# Tuning a nanobody against a Desulfofundulus thioredoxin-like protein

The target, a thioredoxin-like fold domain-containing protein from Desulfofundulus: MGKRVNILIFGTTPPCQKCLQAEKEARQAAARFPPGEVAVEKQDALSETGQKYGIVITPAVVMNGRVVSAGRLLKEPELVELIRKEMGD

The starting binder, a 117-residue nanobody: QVQLQESGGGLVEAGGSLRLSCLGSGLNLGRYSVGWFRQAPGKEREFVASISPSGSTTNYADSVKGRFTISRDNAKNTVYLQMSSLKPEDTAVYYCAGISGSSRIVWGQGTQVTVSS

Here is the predicted structure of the unmutated complex.
């Protein structure tokens, strides 16, 4: 049985262009899955959560507590593959 | 080398106040989100407060809400942390950090705050 996937997109406030694109790619990837299976949330790199995951560069992507990208833009196809892997597919 | 410089630390009695400054050098801090962090000996660095480039959005750790105020004066290229009602548990090295756009976080070298009972 697959598990729910939570994606955190770390960026600046206000978000930079690459940060906006990273969020867009993640939401597009999440939309490929049934409602409720994948959640996408924005976070500030200078937040408590950013400190918890050691975020030092943006954009950064954390999936179910694991940093999967730092400073590199993940496009929708790669994100879909990472989500499937996390779900156990 | 150092692009953020903290100042204003020192020894202060419990209940006292200090204002820390974070000065940008060689960069326009007004384009940066800035945060204050602190680290006590033997502990992990923890978030204290943050402020957006315009100053319109601020955030605080629960442990400092109502006692600390973050502010900025972009004309002076400086971010401040006003600390009031200081407690011995506020003793730490305080660091400012900044980020602008798709970039690495820039850290200062820290300033010591010591609160005596």
């Amino acid at each position: 049985m697959g598990k729910r996937v939570n994606i955190l997109i770390f960026g600046t406030t206000p978000p930079c262009q690459k940060c906006l694109q990273a969020e867009k790619e993640a939401r597009q990837a999440a939309a490929r899955f049934p409602p409720g299976e994948v959640a996408v949330e924005k976070q500030d790199a200078l937040s408590e959560t950013g400190q918890k995951y050691g975020i030092v560069i943006t954009p950064a992507v954390v999936m179910n507590g694991r940093v999967v990208s730092a400073g590199r833009l993940l496009k929708e196809p790669e994100l879909v593959e990472l989500i499937r892997k996390e779900m156990g597919d | 080398q150092v692009q953020l410089q903290e100042s204003g630390g020192g020894l202060v009695e419990a209940g006292g106040s200090l204002r820390l400054s974070c000065l940008g050098s060689g960069l326009n801090l007004g384009r940066y989100s800035v945060g204050w962090f602190r680290q006590a000996p033997g502990k992990e660095r923890e978030f204290v407060a943050s402020i957006s480039p315009s100053g319109s959005t601020t955030n605080y750790a629960d442990s400092v809400k109502g006692r600390f105020t973050i502010s900025r004066d972009n004309a002076k290229n400086t971010v401040y942390l006003q600390m009031s009602s200081l407690k011995p548990e506020d003793t730490a090295v305080y660091y400012c950090a900044g980020i602008s756009g798709s970039s690495r976080i820039v850290w200062g070298q820290g300033t010591q705050v010591t609160v005596s009972s």

Residues are numbered sequentially, not by an antibody scheme. All structures and binding changes here are computed predictions, not experimental observations.

The site was mostly loop. The binder's CDR3 ran along target V56 to T58, pairing backbones through its S103 and I105. Target L46 lay among binder I99 and I105 and the framework's F37 and F47, while binder S33 in CDR1 and P53 in CDR2 met the target's T12–P14 loop. Each design was compared with its parent, the best design up to that point.

## G101A

When G101A was introduced into the starting nanobody, predicted binding weakened. The backbone of this CDR3 glycine had hydrogen-bonded to target T58, and the alanine variant could not be placed reliably. The loop may have needed glycine's flexibility, and the glycine stayed.

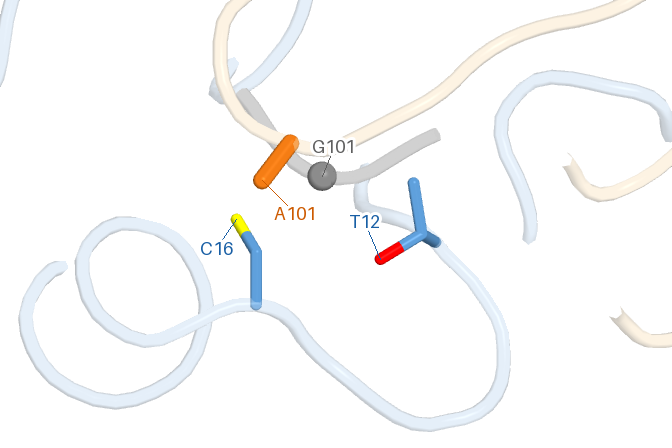
G101A near target T12 and C16, with the old residue in gray, the new one in orange and the target's residues in blue. Only one of the repeated predictions is pictured each time, with dashes for its possible hydrogen bonds; a bond that most other predictions lack is treated as absent in the text.

## A97D

A97D made the binder less sticky in the model. The alanine, at the base of CDR3, had only grazed target L46, and no dependable pose emerged with aspartate. A charge would plausibly be costly to bury beside that leucine.

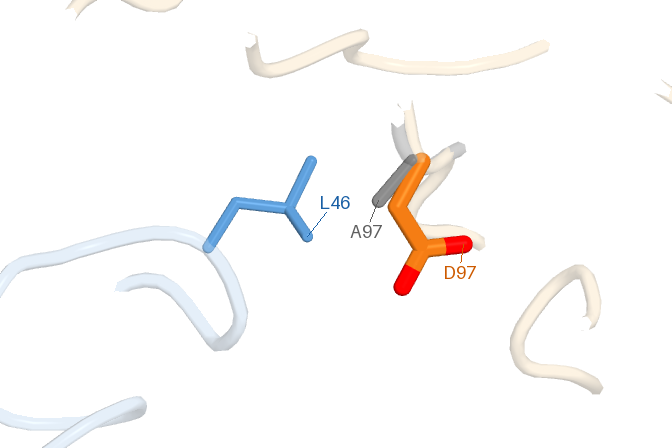
A97D laid onto the earlier design's pose, beside target L46.

## A97K

The predicted change for A97K was a decrease in binding, and the pose was again uncertain. Since both charges had fared poorly, I suspect the space beside target L46 suited something small and nonpolar. The alanine was kept.

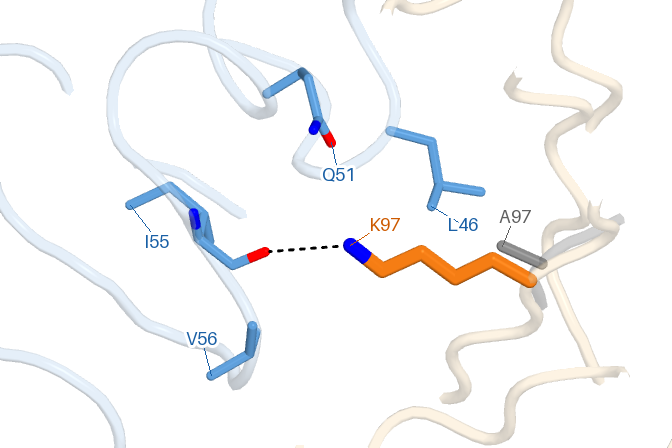
A97K with target L46, Q51, I55 and V56.

## P53L

With P53L, computed affinity improved over the parent. The CDR2 proline had rested against target P14, whereas leucine only brushed target T13 and P14, so the contacts did not explain the gain. This design became the parent.

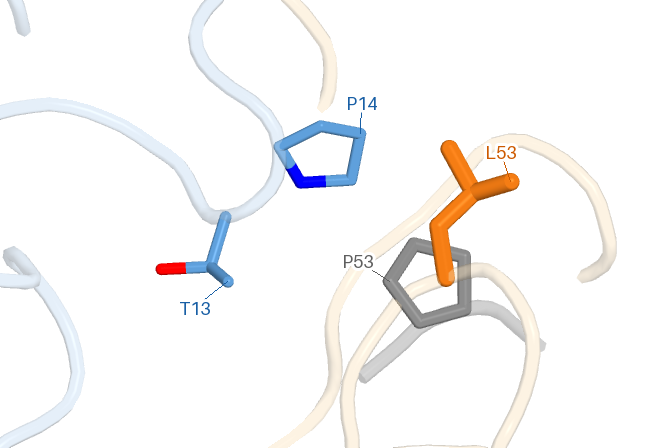
P53L beside target T13 and P14.

## S100D

Binding-wise, the S100D variant was predicted to be impaired. Neither serine nor aspartate kept a lasting contact with the target from this CDR3 position. Any cost was presumably indirect, through loop shape or charge, and the swap was dropped.

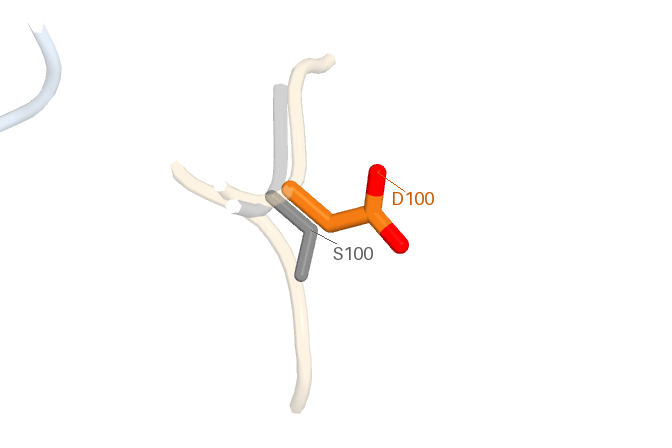
S100D, with no target residue close enough to be drawn.

## G101N

The G101N variant's modelled engagement with the target faded. Asparagine reached target C16, but the backbone hydrogen bond to target T58 disappeared and binder S102 left target K18. As with alanine, a side chain here seemed to disturb the loop, so the P53L design remained the parent.

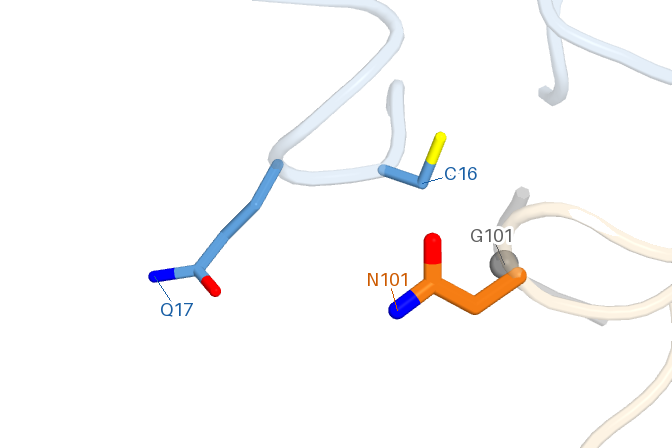
G101N near target C16 and Q17.

## R104E

Introducing R104E weakened predicted binding. Both side chains lay against target I57 from CDR3, leaving no lost contact to blame. The charge reversal may have mattered at longer range, and arginine was retained.

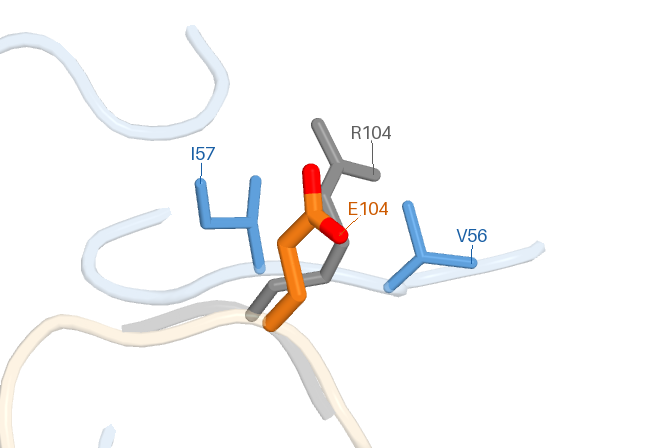
R104E beside target V56 and I57.

## I99Y, S102D and I105L

Together, I99Y, S102D and I105L rendered the binder far stickier in the model. Binder I99 had offered only packing, against target T12, L46 and T58. Tyrosine nestled against target T12, A45 and L46 and hydrogen-bonded to target D44 and the backbone of G11, A45 and L46. A ring tipped with a hydroxyl seems well suited to such a pocket, which is partly greasy and partly polar.

Further along CDR3, D102 gave up serine's contact with target K18, while L105 preserved the packing against target L46 and V56 and the backbone pairing with V56. In CDR1, Y32 settled onto target T12 and P14, and S33 now bonded to target T13 backbone to backbone. Binder F47 lost its contact with target L46, and binder G101 its bond to target T58. This design alone could not apportion credit, and all three swaps passed into the new parent.

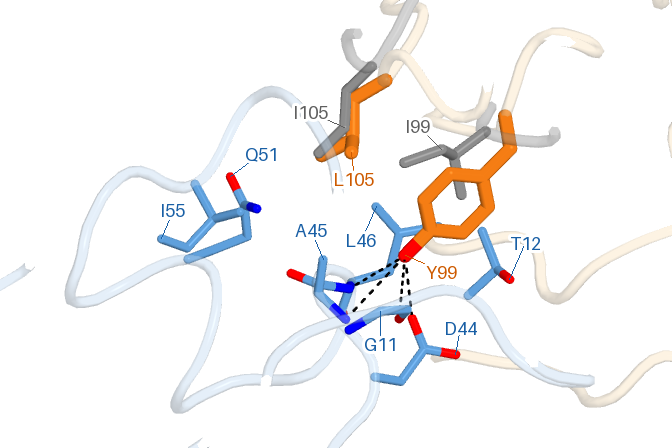
I99Y and I105L among target G11, T12, D44, A45, L46, Q51 and I55.

## G35F

For G35F, the computed change was a large decrease in binding. This CDR1 glycine had been just within reach of target L46, and the variant had no trustworthy pose. The ring probably took up room that the target needed, and the swap was discarded.

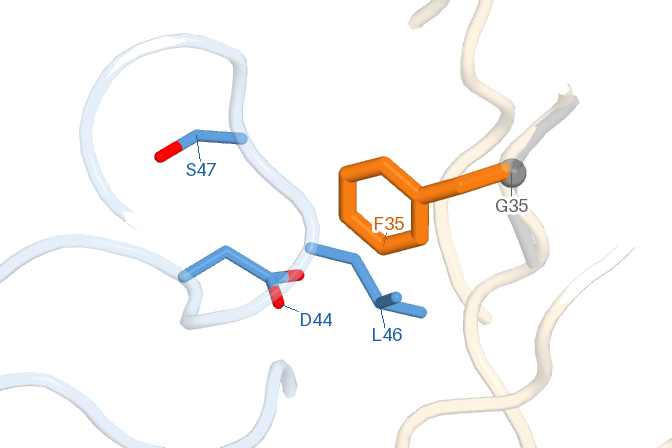
G35F laid onto the earlier design's pose, near target D44, L46 and S47.

## D102S

Predicted affinity with D102S showed no real departure from the parent. Serine touched target C16 and made a backbone hydrogen bond to target T58, where aspartate had no regular partner, yet these contacts brought no clear benefit. S102D had therefore probably added little to the earlier gain. The parent kept D102.

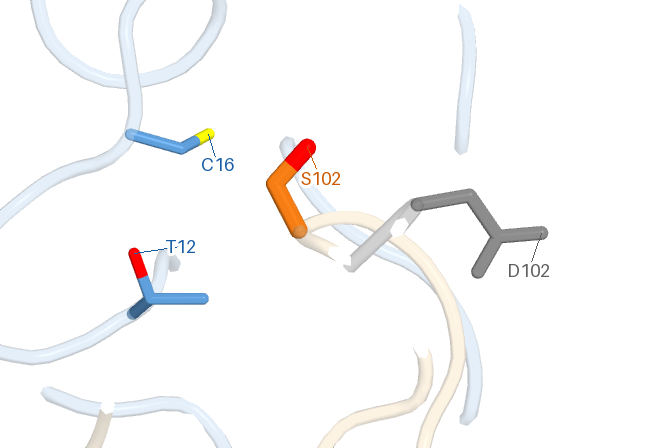
D102S near target T12 and C16.

## Y32F, G98L and Y99W

In modelled binding, the variant with Y32F, G98L and Y99W was severely impaired. It could not be placed with confidence and was set aside. Both tyrosine hydroxyls were gone, tryptophan added bulk at the pocket, and leucine replaced a CDR3 glycine that had skimmed target L46. Crowding or lost hydrogen bonds could explain the drop, but no swap could be singled out.

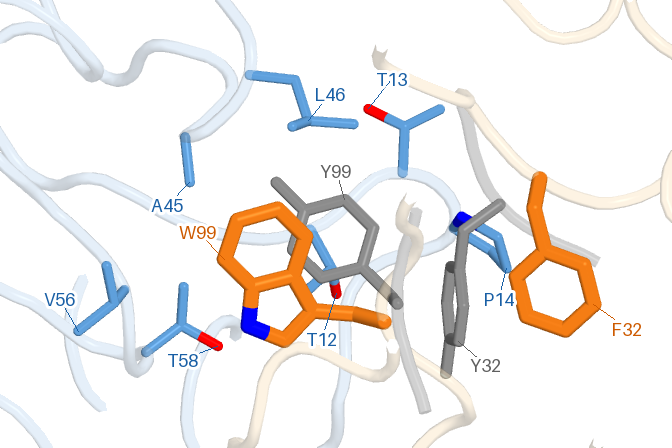
Y99W and Y32F with target T12, T13, P14, A45, L46, V56 and T58.

## Y99I

The Y99I variant's predicted engagement faded sharply. Isoleucine returned to target T12, L46 and T58 without tyrosine's hydrogen bonds. The pose shifted, and binder Y32 came off target T12 and P14. Contacts gained by binder F47 with target L46 and binder S52 with target T13 did not compensate. This reversion isolated Y99 as a major source of the triple swap's gain, and the tyrosine stayed.

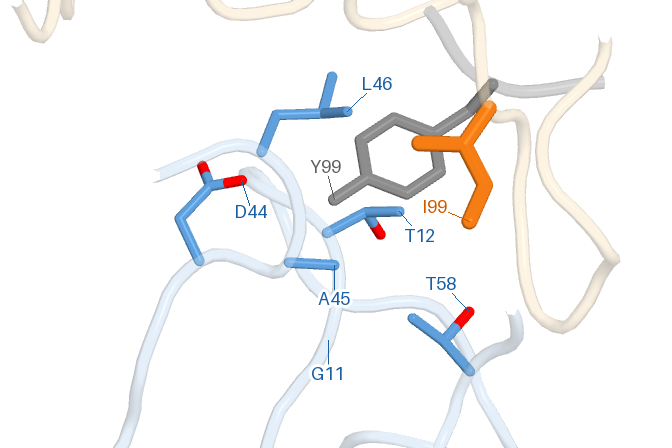
Y99I among target G11, T12, D44, A45, L46 and T58.

## L53P

When L53P was introduced, predicted binding improved. In this parent leucine leaned on target P14, while the restored proline lay against both target T13 and P14. Leucine had been favored earlier, so the preference apparently depended on the rest of the interface, perhaps on how Y99 seated the binder. The proline design became the parent.

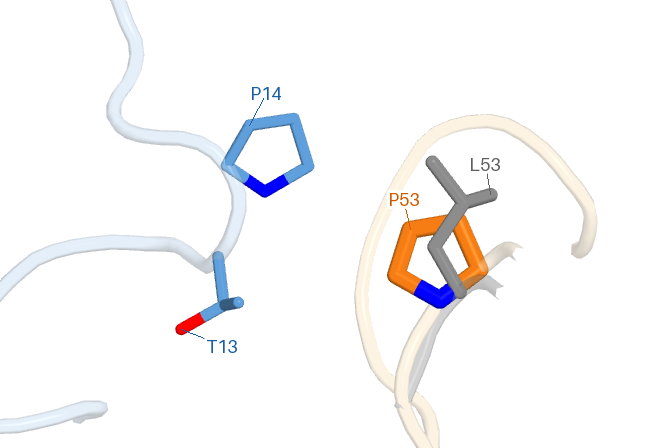
L53P beside target T13 and P14.

## V34I, S103Q and L105Y

V34I, S103Q and L105Y together made the binder far less sticky in the model, with no reliable pose. Binder V34 in CDR1 had lightly touched target L46, and binder S103 and L105 had paired with the backbone of target T58 and V56. Every swap added bulk, which may have crowded L46 or upset that pairing, though their effects could not be separated. None was kept.

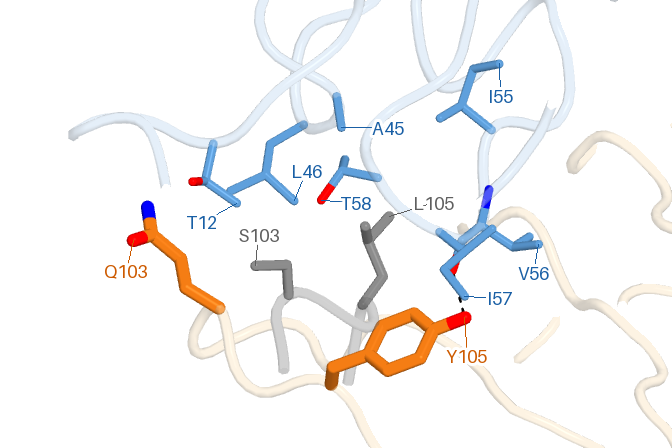
L105Y and S103Q with target T12, A45, L46 and I55 through T58.

## Y99G

The predicted change for Y99G was a steep decrease in binding. Glycine scarcely reached target T12 and L46 and made none of tyrosine's hydrogen bonds. Binder P53 also lost target P14, and binder L105 lost its backbone pairing with target V56 while gaining contact with T58. Emptying the pocket seemed to loosen its surroundings too.

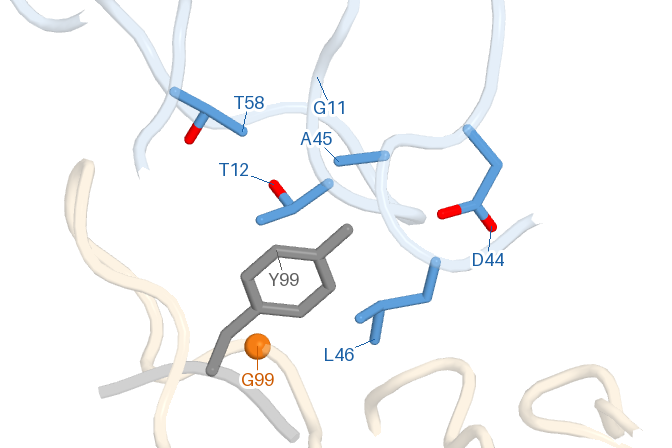
Y99G among target G11, T12, D44, A45, L46 and T58.

## Y32T

With Y32T, computed affinity fell far below the parent's. The CDR1 ring had covered target T12 and P14, whereas threonine merely grazed target T13. Aromatic rings stack well against proline, and a short branched side chain probably could not supply that surface.

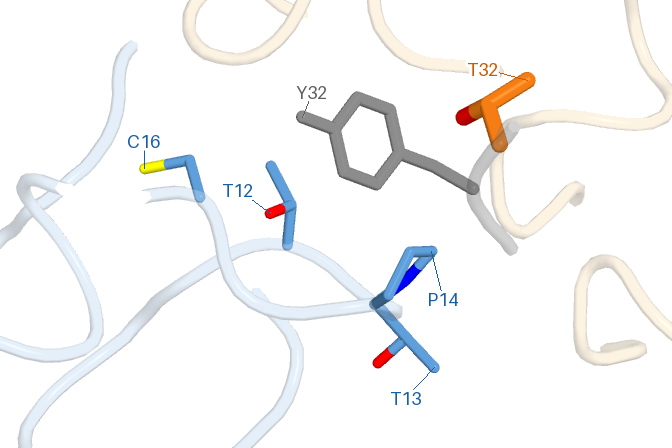
Y32T near target T12, T13, P14 and C16.

## Y99L

Binding-wise, Y99L was predicted to be greatly impaired. Leucine still pressed against target T12 and L46, but lost the contact with target A45 and the whole hydrogen-bond network. Aliphatic packing alone appeared insufficient for this pocket.

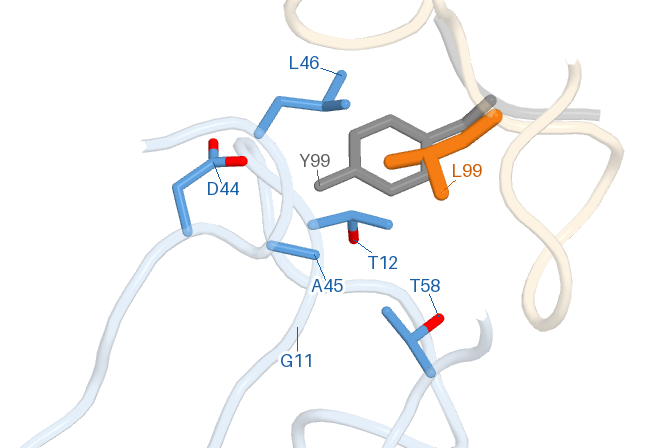
Y99L among target G11, T12, D44, A45, L46 and T58.

## R31H, Y32N and Y99V

With R31H, Y32N and Y99V, modelled engagement faded. Binder H31, like the arginine, only skirted target T13 and P14. Binder N32 traded ring packing for a hydrogen bond to the backbone of target T13, and binder V99 retained only target T12. Binder P53 lost target P14, and binder S103 its backbone pairing with target T58.

The decline was milder than for the single swaps at 32 or 99. The asparagine's bond may have helped, but it was not tested alone. The parent was unchanged.

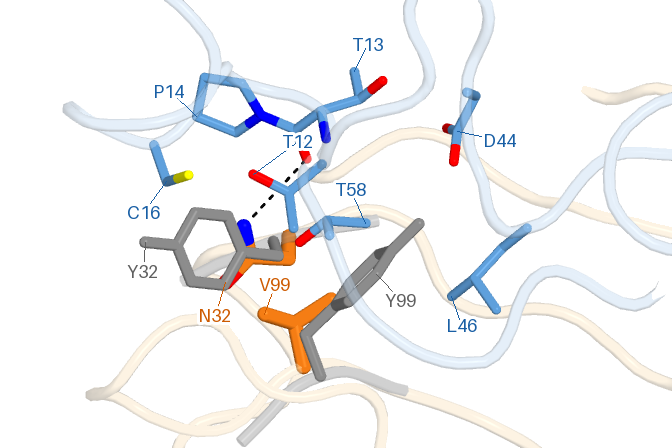
Y99V and Y32N with target T12, T13, P14, C16, D44, L46 and T58.

## Y32L

Introducing Y32L greatly weakened predicted binding. Leucine made only glancing contact with target T12, T13 and P14. Taken with threonine, this suggested that the position needed the reach and flat face of a ring more than simple hydrophobicity.

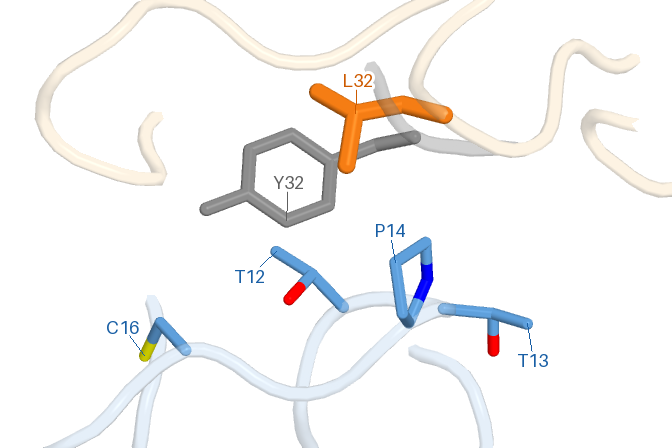
Y32L near target T12, T13, P14 and C16.

## The best design: I99Y, S102D and I105L

The best design was the one produced by L53P: QVQLQESGGGLVEAGGSLRLSCLGSGLNLGRYSVGWFRQAPGKEREFVASISPSGSTTNYADSVKGRFTISRDNAKNTVYLQMSSLKPEDTAVYYCAGYSGDSRLVWGQGTQVTVSS

With proline restored, it differed from the start only by I99Y, S102D and I105L. It was predicted to bind far better than the starting nanobody, and its interface was modelled with confidence.

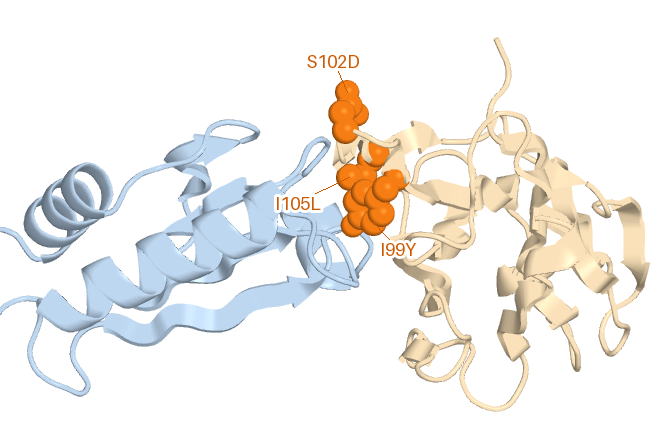
The whole final complex, with the target in pale blue, the binder in pale orange and the side chains that differ from the start as orange spheres.

## What this target wants

Above all, the predictions favor tyrosine at binder position 99, packed against target T12, A45 and L46 and hydrogen-bonded to target D44 and the nearby backbone. They also favor tyrosine at binder 32, lying over target T12 and P14. With those in place, proline is preferred to leucine at 53.

Around this core, the favored design pairs binder S33, S103 and L105 with the backbone of target T13, T58 and V56, respectively. Its framework F37, R45 and F47 cover the target stretch from L46 to Q51. Leucine and isoleucine make the same contacts at binder 105, and position 102 accepts serine or aspartate.

The predictions argue against small or aliphatic replacements for either tyrosine, and against bulk at binder 35 or charge at 97, both close to target L46. They also disfavor replacing binder G101 or placing acidic residues at 100 and 104, although those swaps were tried only before Y99 arrived.